# Reading a Nanobody Interface, One Mutation at a Time

Target, a domain-sized Rrf2 family transcriptional regulator from Haloarculaceae: MSSIELTPSQKTILQELINLYRESESAVKGEDIASKVDRNPGTIRNQMQSLKALQLVEGVPGPKGGYKPTATAYDTL

Starting design, a nanobody (VHH): DVQLQESGGGLVQAGGSLRLSCAASGSLSNFNVLGWWRQAPGKEREFVARISKSGRTLLADSVKGRFTISIDSAENTLALQMNRLKPEDTAVYYCFAVNDNVYWGQGTQVTVSS

This is the structural model for those sequences.
Amino acid sequence: MSSIELTPSQKTILQELINLYRESESAVKGEDIASKVDRNPGTIRNQMQSLKALQLVEGVPGPKGGYKPTATAYDTL
Amino acid sequence: DVQLQESGGGLVQAGGSLRLSCAASGSLSNFNVLGWWRQAPGKEREFVARISKSGRTLLADSVKGRFTISIDSAENTLALQMNRLKPEDTAVYYCFAVNDNVYWGQGTQVTVSS
């Protein structure tokens, strides 16, 4: 199923993004993820750049924006 | 600081082939995933392919069956073999490498003439 190796931190962050996205059905703010996984928001932003490169996350621009998982993310976890 | 450098881009006829290479300043074994994105003029960046340290691959649907991604451990390079090229494959191709951080190359131009 999974075609990618994620670090433990990346797995945790991606899973929490998926959880929050399912609950709200809208783009998830990085600070909300940071709160849930008890991490610095800067660390979350850095990990989101990595997850974007892996085609697991996409950004949604604008003030109501944030992050959302891709279809590939659901197949990876 | 990690530096990535692409090579092998150029002009090729439709139906032709190119092989892109990406060299790193350090060992590629330091990364969990390596891969390629591309950007055509006036378009958003597009995922092309990635390969994990264990050899597992993912290719975009648009290139599946035509492109192959591989790691040459002896040469310490990431490669993208591009066959049966089409004009829509024209883009700047960027290699990337990921561990806890993501690193990008400078890009190499691929132009496919009809």

Rrf2 family proteins are transcription factors, many of which bind DNA through a winged helix-turn-helix fold. Residues are numbered sequentially along each chain shown, so nanobody positions may differ from standard antibody schemes.

The nanobody sat on two neighbouring parts of the target. One was the flexible N-terminal stretch, including S3, I4 and the acidic E5. The other was a helical region running from Q47 to L54, followed by Q55. CDR2 residue R50 bridged the two, packing against I4 and L54 while its side chain hydrogen-bonded to the backbone of L54. CDR1 residue V33 packed on the same pair. From CDR3, F96 covered A53, V98 met L54, and V102 lay along Q49, S50 and A53. Framework residues W37, F47 and W104 added contacts with A53 and Q55.

Everything here, structures and binding outcomes alike, was computed from predicted interfaces; nothing was measured. Each round changed the working design, meaning the best one so far by prediction. Try to guess each outcome from the chemistry before reading on.

## CDR2 beside E5 and L54

Round 1 tested S54A. S54 belongs to the nanobody's CDR2, where it made only light contact with the target's E5. The mutation is predicted to be tolerated, with computed binding essentially unchanged, and the working design stayed as it was. A54 kept the same light contact, so the lost hydroxyl probably contributed little in this pose.

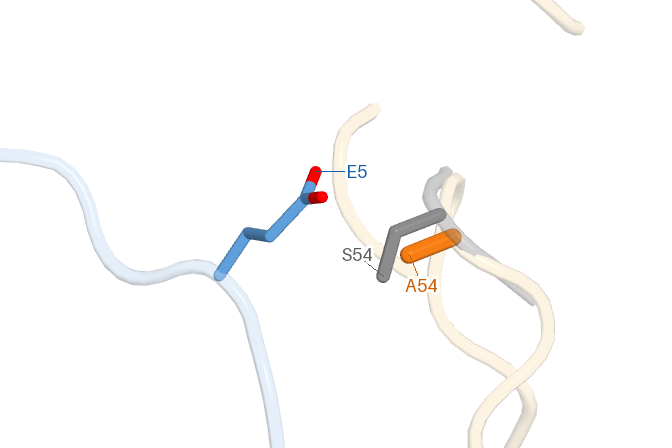
S54A beside target residue E5, with the old side chain in gray, the new one in orange and the target in blue. The close-ups each come from a single predicted structure, whose polar contacts are dashed; the text follows the consensus of the predictions, so the two can differ.

Round 2 paired K53R with T57G, both in CDR2. K53 lightly touched E5, while T57 had no steady contact with the target. Computed binding went down, so neither mutation was kept. R53 still brushed E5, but elsewhere V33 lost its packing on I4, and D100 exchanged a backbone hydrogen bond to Q47 for packing on T7. Glycine may have made the loop more flexible, though the pair cannot show which mutation mattered.

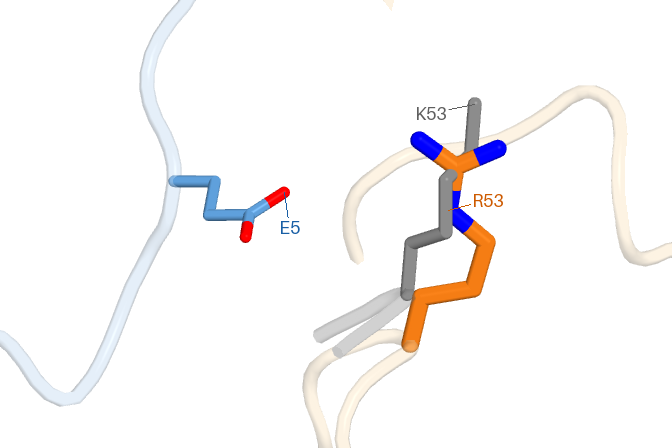
K53R, from the paired mutation, beside target residue E5.

Round 3 replaced the bridging arginine: R50M. It is predicted to be damaging, and R50 was retained. M50 still packed on I4 and L54, but the side-chain hydrogen bond to the backbone of L54 was gone. Methionine offers nonpolar bulk without arginine's hydrogen-bonding groups, which probably explains at least part of the drop.

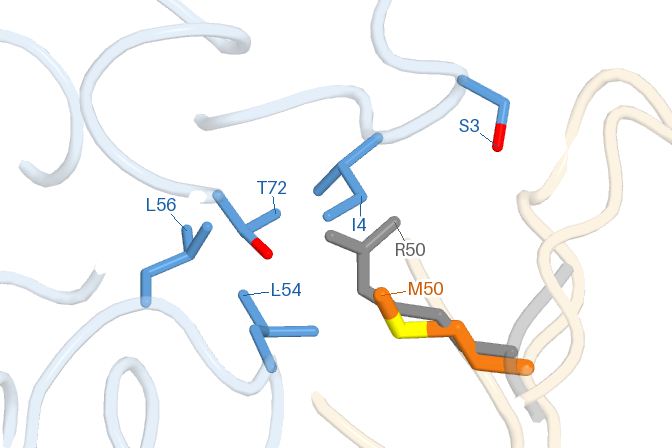
R50M near target residues S3, I4, L54, L56 and T72.

## CDR3, CDR2 and CDR1 around L54 and I4

Round 4 moved to CDR3 with V98L, a slightly larger nonpolar side chain at a position packing on L54. Computed binding fell, and valine stayed. This was not for want of contact: L98 reached S50 as well as L54, and R50 gained a hydrogen bond to Q55. However, V33 no longer packed on I4, and N101 lost its hydrogen bond to N46. The extra bulk may have disturbed its neighbours, but the mixed contacts do not settle the matter.

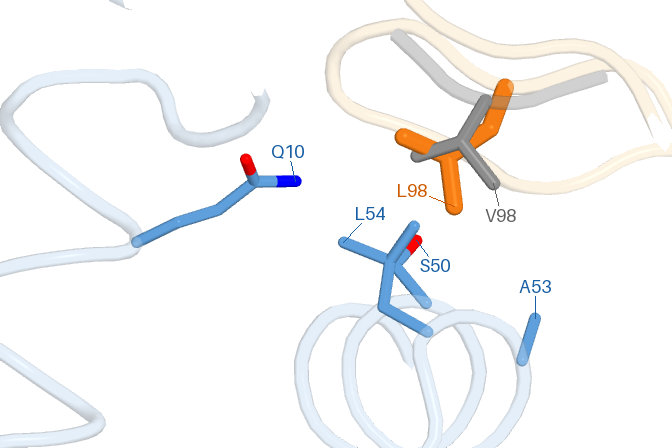
V98L near target residues Q10, S50, A53 and L54.

In round 5 the mutation was S52K. S52, a small CDR2 residue, lay lightly against S3, I4 and E5. The change is predicted to be strongly damaging, and the working design was left alone. The model could not place the lysine variant reliably, so its contacts cannot be read. Since a positive charge near E5 might have been expected to help, the side chain's size is the likelier problem.

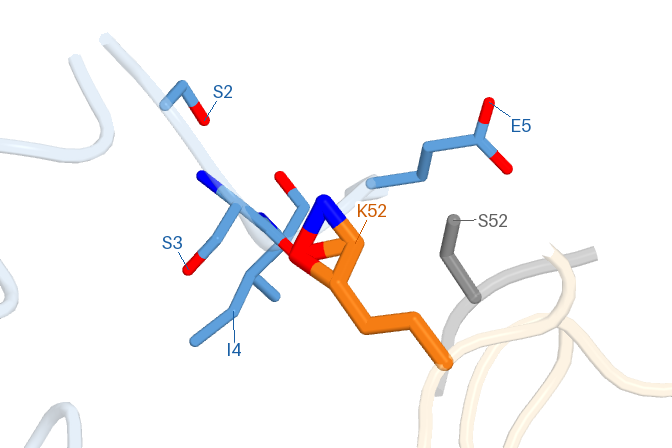
S52K near target residues S2, S3, I4 and E5.

Round 6 joined V33L in CDR1 to F96I in CDR3. V33 packed on I4 and L54; F96 packed on A53. A large fall in computed binding followed, and both original residues remained. With no dependable placement, there are no new contacts to interpret. Losing the aromatic ring at 96 is one plausible cause, but the added bulk at 33 could equally have contributed.

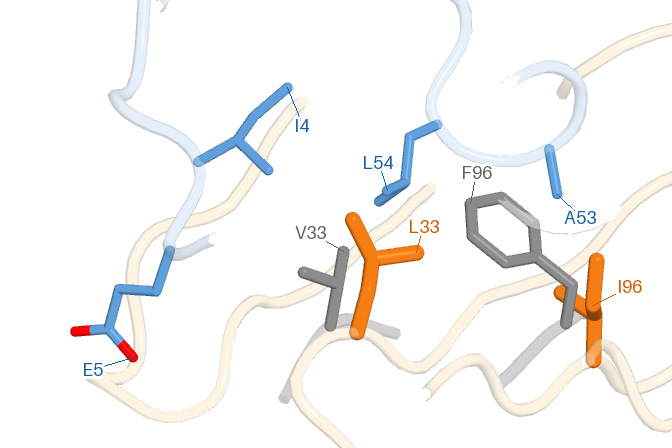
V33L and F96I near target residues I4, E5, A53 and L54.

Round 7 combined V33T with D100H. V33 still had its contacts with I4 and L54, while D100, in CDR3, used its backbone to hydrogen-bond to Q47. Together the mutations are predicted to be advantageous, and both were carried forward. T33 kept the packing on L54 but not on I4, and H100 preserved the backbone bond to Q47. These contacts do not account for the gain, nor do they divide it between the two changes.

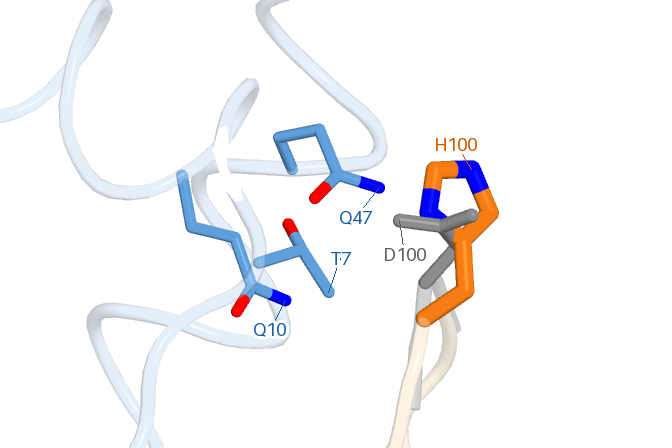
D100H, from the paired mutation, near target residues T7, Q10 and Q47.

## CDR3 over A53, with CDR2 alongside

Round 8 tried F96Y with N101Q on the new working design. F96 packed on A53, and N101 hydrogen-bonded to N46. The pair is predicted to be strongly damaging, so F96 and N101 were kept. Neither replacement could be positioned with confidence. Tyrosine retains an aromatic ring but adds a polar hydroxyl, which may suit the nonpolar contact with A53 poorly; the longer glutamine remains an alternative explanation.

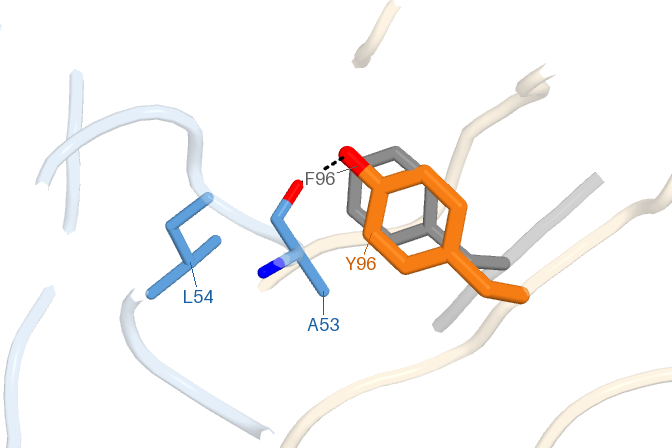
F96Y, from the paired mutation, near target residues A53 and L54.

Round 9 introduced S52I and V102L. S52 lightly touched S3, while V102 packed on Q49 and S50 and made a backbone hydrogen bond to S50. Computed binding dropped sharply, and the working design was unchanged. I52 packed on S3 and I4, and L102 packed on Q49, S50 and A53. Yet the backbone bond at 102 disappeared, as did R50's hydrogen bond to the backbone of L54 and its packing there. Added nonpolar contact apparently did not make up for these losses, whichever mutation caused them.

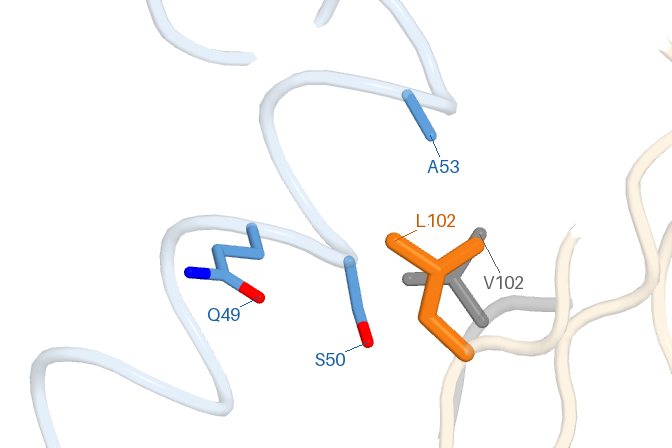
V102L, from the paired mutation, near target residues Q49, S50 and A53.

Round 10 put K53G together with F96P. K53 grazed E5; F96 packed on A53. This combination is also predicted to be strongly damaging, and it was set aside. The altered residues had no trustworthy position in the model. Proline lacks phenylalanine's aromatic ring and constrains the backbone, a likely handicap, but the loss of lysine's charge came at the same time.

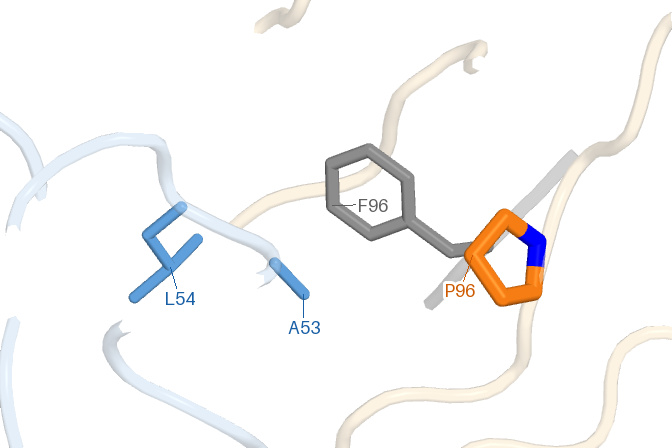
F96P, from the paired mutation, laid onto the earlier design's pose near target residues A53 and L54.

## CDR2 and the shared patch at L54

Round 11 tested K53R by itself. The lysine was still in light contact with E5. Here the mutation is predicted to be tolerated: computed binding barely moved, and lysine stayed. R53 touched E5 just as lightly, consistent with both side chains carrying a positive charge. This makes T57G the stronger suspect in round 2, although the surrounding design had since changed.

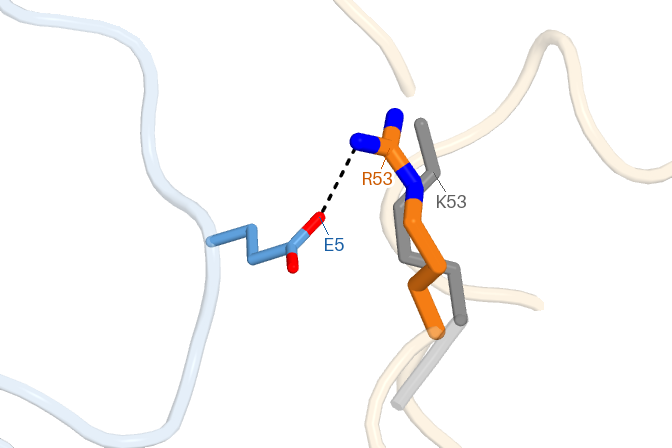
K53R on its own beside target residue E5.

Round 12 returned to position 50 with R50W. Arginine was packing on I4 and L54 and hydrogen-bonding to the backbone of L54. Computed binding stayed about level, so the swap was not adopted. W50 reproduced all of those contacts, and K53 now packed on E5. Unlike methionine, tryptophan combines a large side chain with the ability to form a hydrogen bond, which may be why it could stand in for arginine.

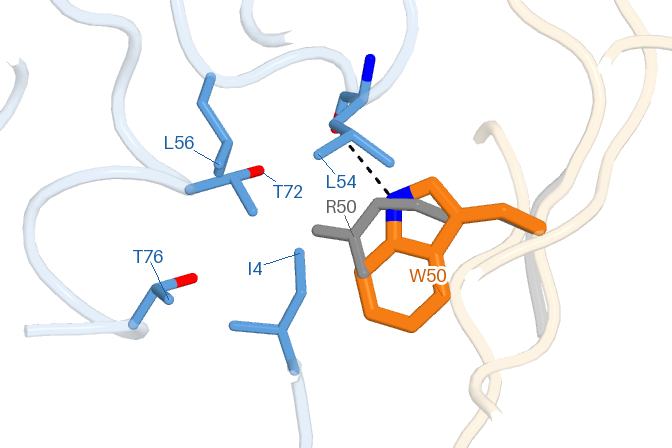
R50W near target residues I4, L54, L56, T72 and T76.

Round 13 isolated position 96 with F96L, again starting from a phenylalanine packed on A53. The prediction was strongly damaging, and phenylalanine remained. L96 still packed on A53, W37 gained packing on Q55, and R50 formed hydrogen bonds to S3 and Q55. Against that, the side-chain bonds from W37 to the backbone of A53 and from R50 to the backbone of L54 were lost, along with R50's packing on L54. Leucine is nonpolar but not aromatic, so the ring itself probably matters here.

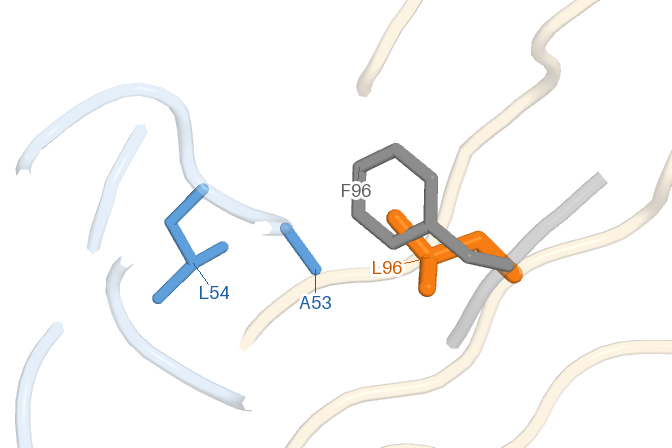
F96L near target residues A53 and L54.

Round 14 paired T33V, which restored the original CDR1 residue, with V98L. T33 and V98 both packed on L54. Computed binding fell heavily, and neither mutation was carried forward. The model gave no reliable placement for either side chain. Leucine's extra bulk at 98 is a reasonable suspect given round 4, but the pair does not reveal how much the threonine was worth.

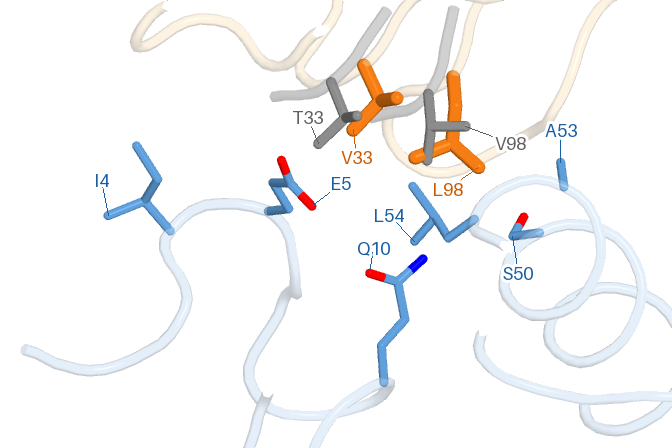
T33V and V98L near target residues I4, E5, Q10, S50, A53 and L54.

## The outer part of CDR2, near T72 and S3

Round 15 tested L58N. L58 sits towards the end of CDR2 and only skimmed T72. The mutation is predicted to be advantageous, and N58 joined the working design. It made no steady contact of its own; instead, R50 gave up its contacts with L54 and hydrogen-bonded to Q55. A polar side chain may simply suit this loosely packed spot better than an exposed nonpolar one.

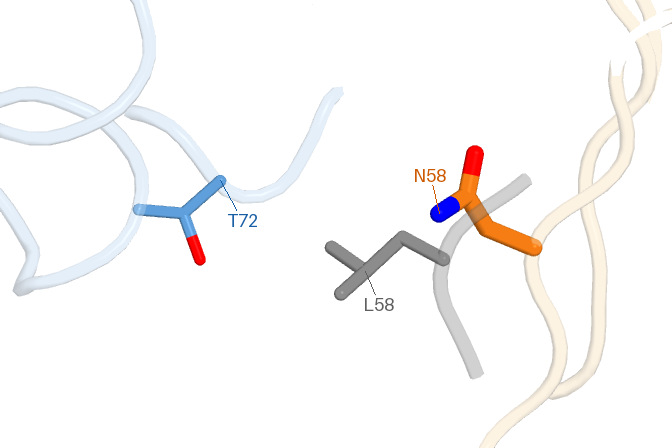
L58N near target residue T72.

Round 16 applied R56G. By now R56, another CDR2 residue, was hydrogen-bonded to S3. Computed binding went up, and G56 was carried forward. Glycine lay lightly against M1, S2 and S3. R50 took over a hydrogen bond to S3 and packed on it, while the side chain of T33 hydrogen-bonded to the backbone of E5. Removing the large arginine side chain may have made room for this rearrangement.

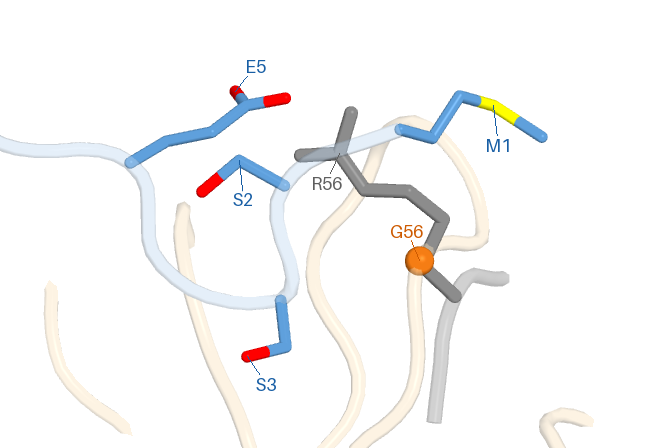
R56G near target residues M1, S2, S3 and E5.

## The assembled interface

The best design by prediction carries V33T, D100H, L58N and R56G. Its computed binding is far stronger than the starting design's, and its interface is modelled with confidence.

Final design: DVQLQESGGGLVQAGGSLRLSCAASGSLSNFNTLGWWRQAPGKEREFVARISKSGGTNLADSVKGRFTISIDSAENTLALQMNRLKPEDTAVYYCFAVNHNVYWGQGTQVTVSS

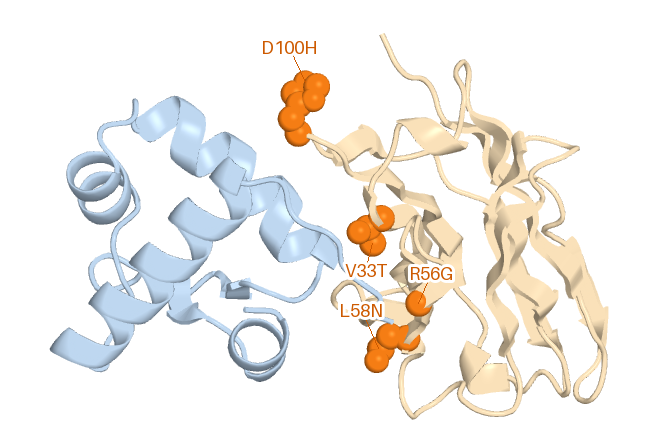
The whole final complex, with the target in pale blue, the nanobody in pale orange and the side chains that differ from the start as orange spheres.

## What this target wants from a binder

Over A53, the predictions favor phenylalanine at 96. Leucine alone was strongly damaging; isoleucine, tyrosine and proline also failed, though each had a partner mutation. The unchanged W37 and W104 support this patch, and F47 packs on nearby Q55. At 98, facing L54, valine is favored over leucine. Valine at 102 is worth keeping for its packing and backbone hydrogen bond to S50, although leucine was tested there only in a pair.

Position 50 favors a large side chain that can also hydrogen-bond: arginine or tryptophan, rather than methionine. In the final model, R50 reaches S3 and Q55 instead of the backbone of L54.

Along the N-terminal stretch, keep 52 small and polar. Lysine alone was strongly damaging, while isoleucine's failure is shared with V102L. A positive charge at 53 suits acidic E5, with lysine and arginine nearly interchangeable. S54 tolerated alanine early on, but it hydrogen-bonds to E5 in the final model, so that tolerance may no longer hold.

Bulk is not always useful at the edge: glycine at 56 and asparagine at 58 were each predicted to improve binding. Glycine at 57 is less promising, though it was never tested alone. Threonine at 33 and histidine at 100 are favored as a pair, with their separate contributions unresolved. Overall, the predictions favor preserving the aromatic and hydrogen-bonding core, avoiding oversized residues at 52 and 98, and trimming bulk where contact is weak or where it crowds a better-placed neighbour.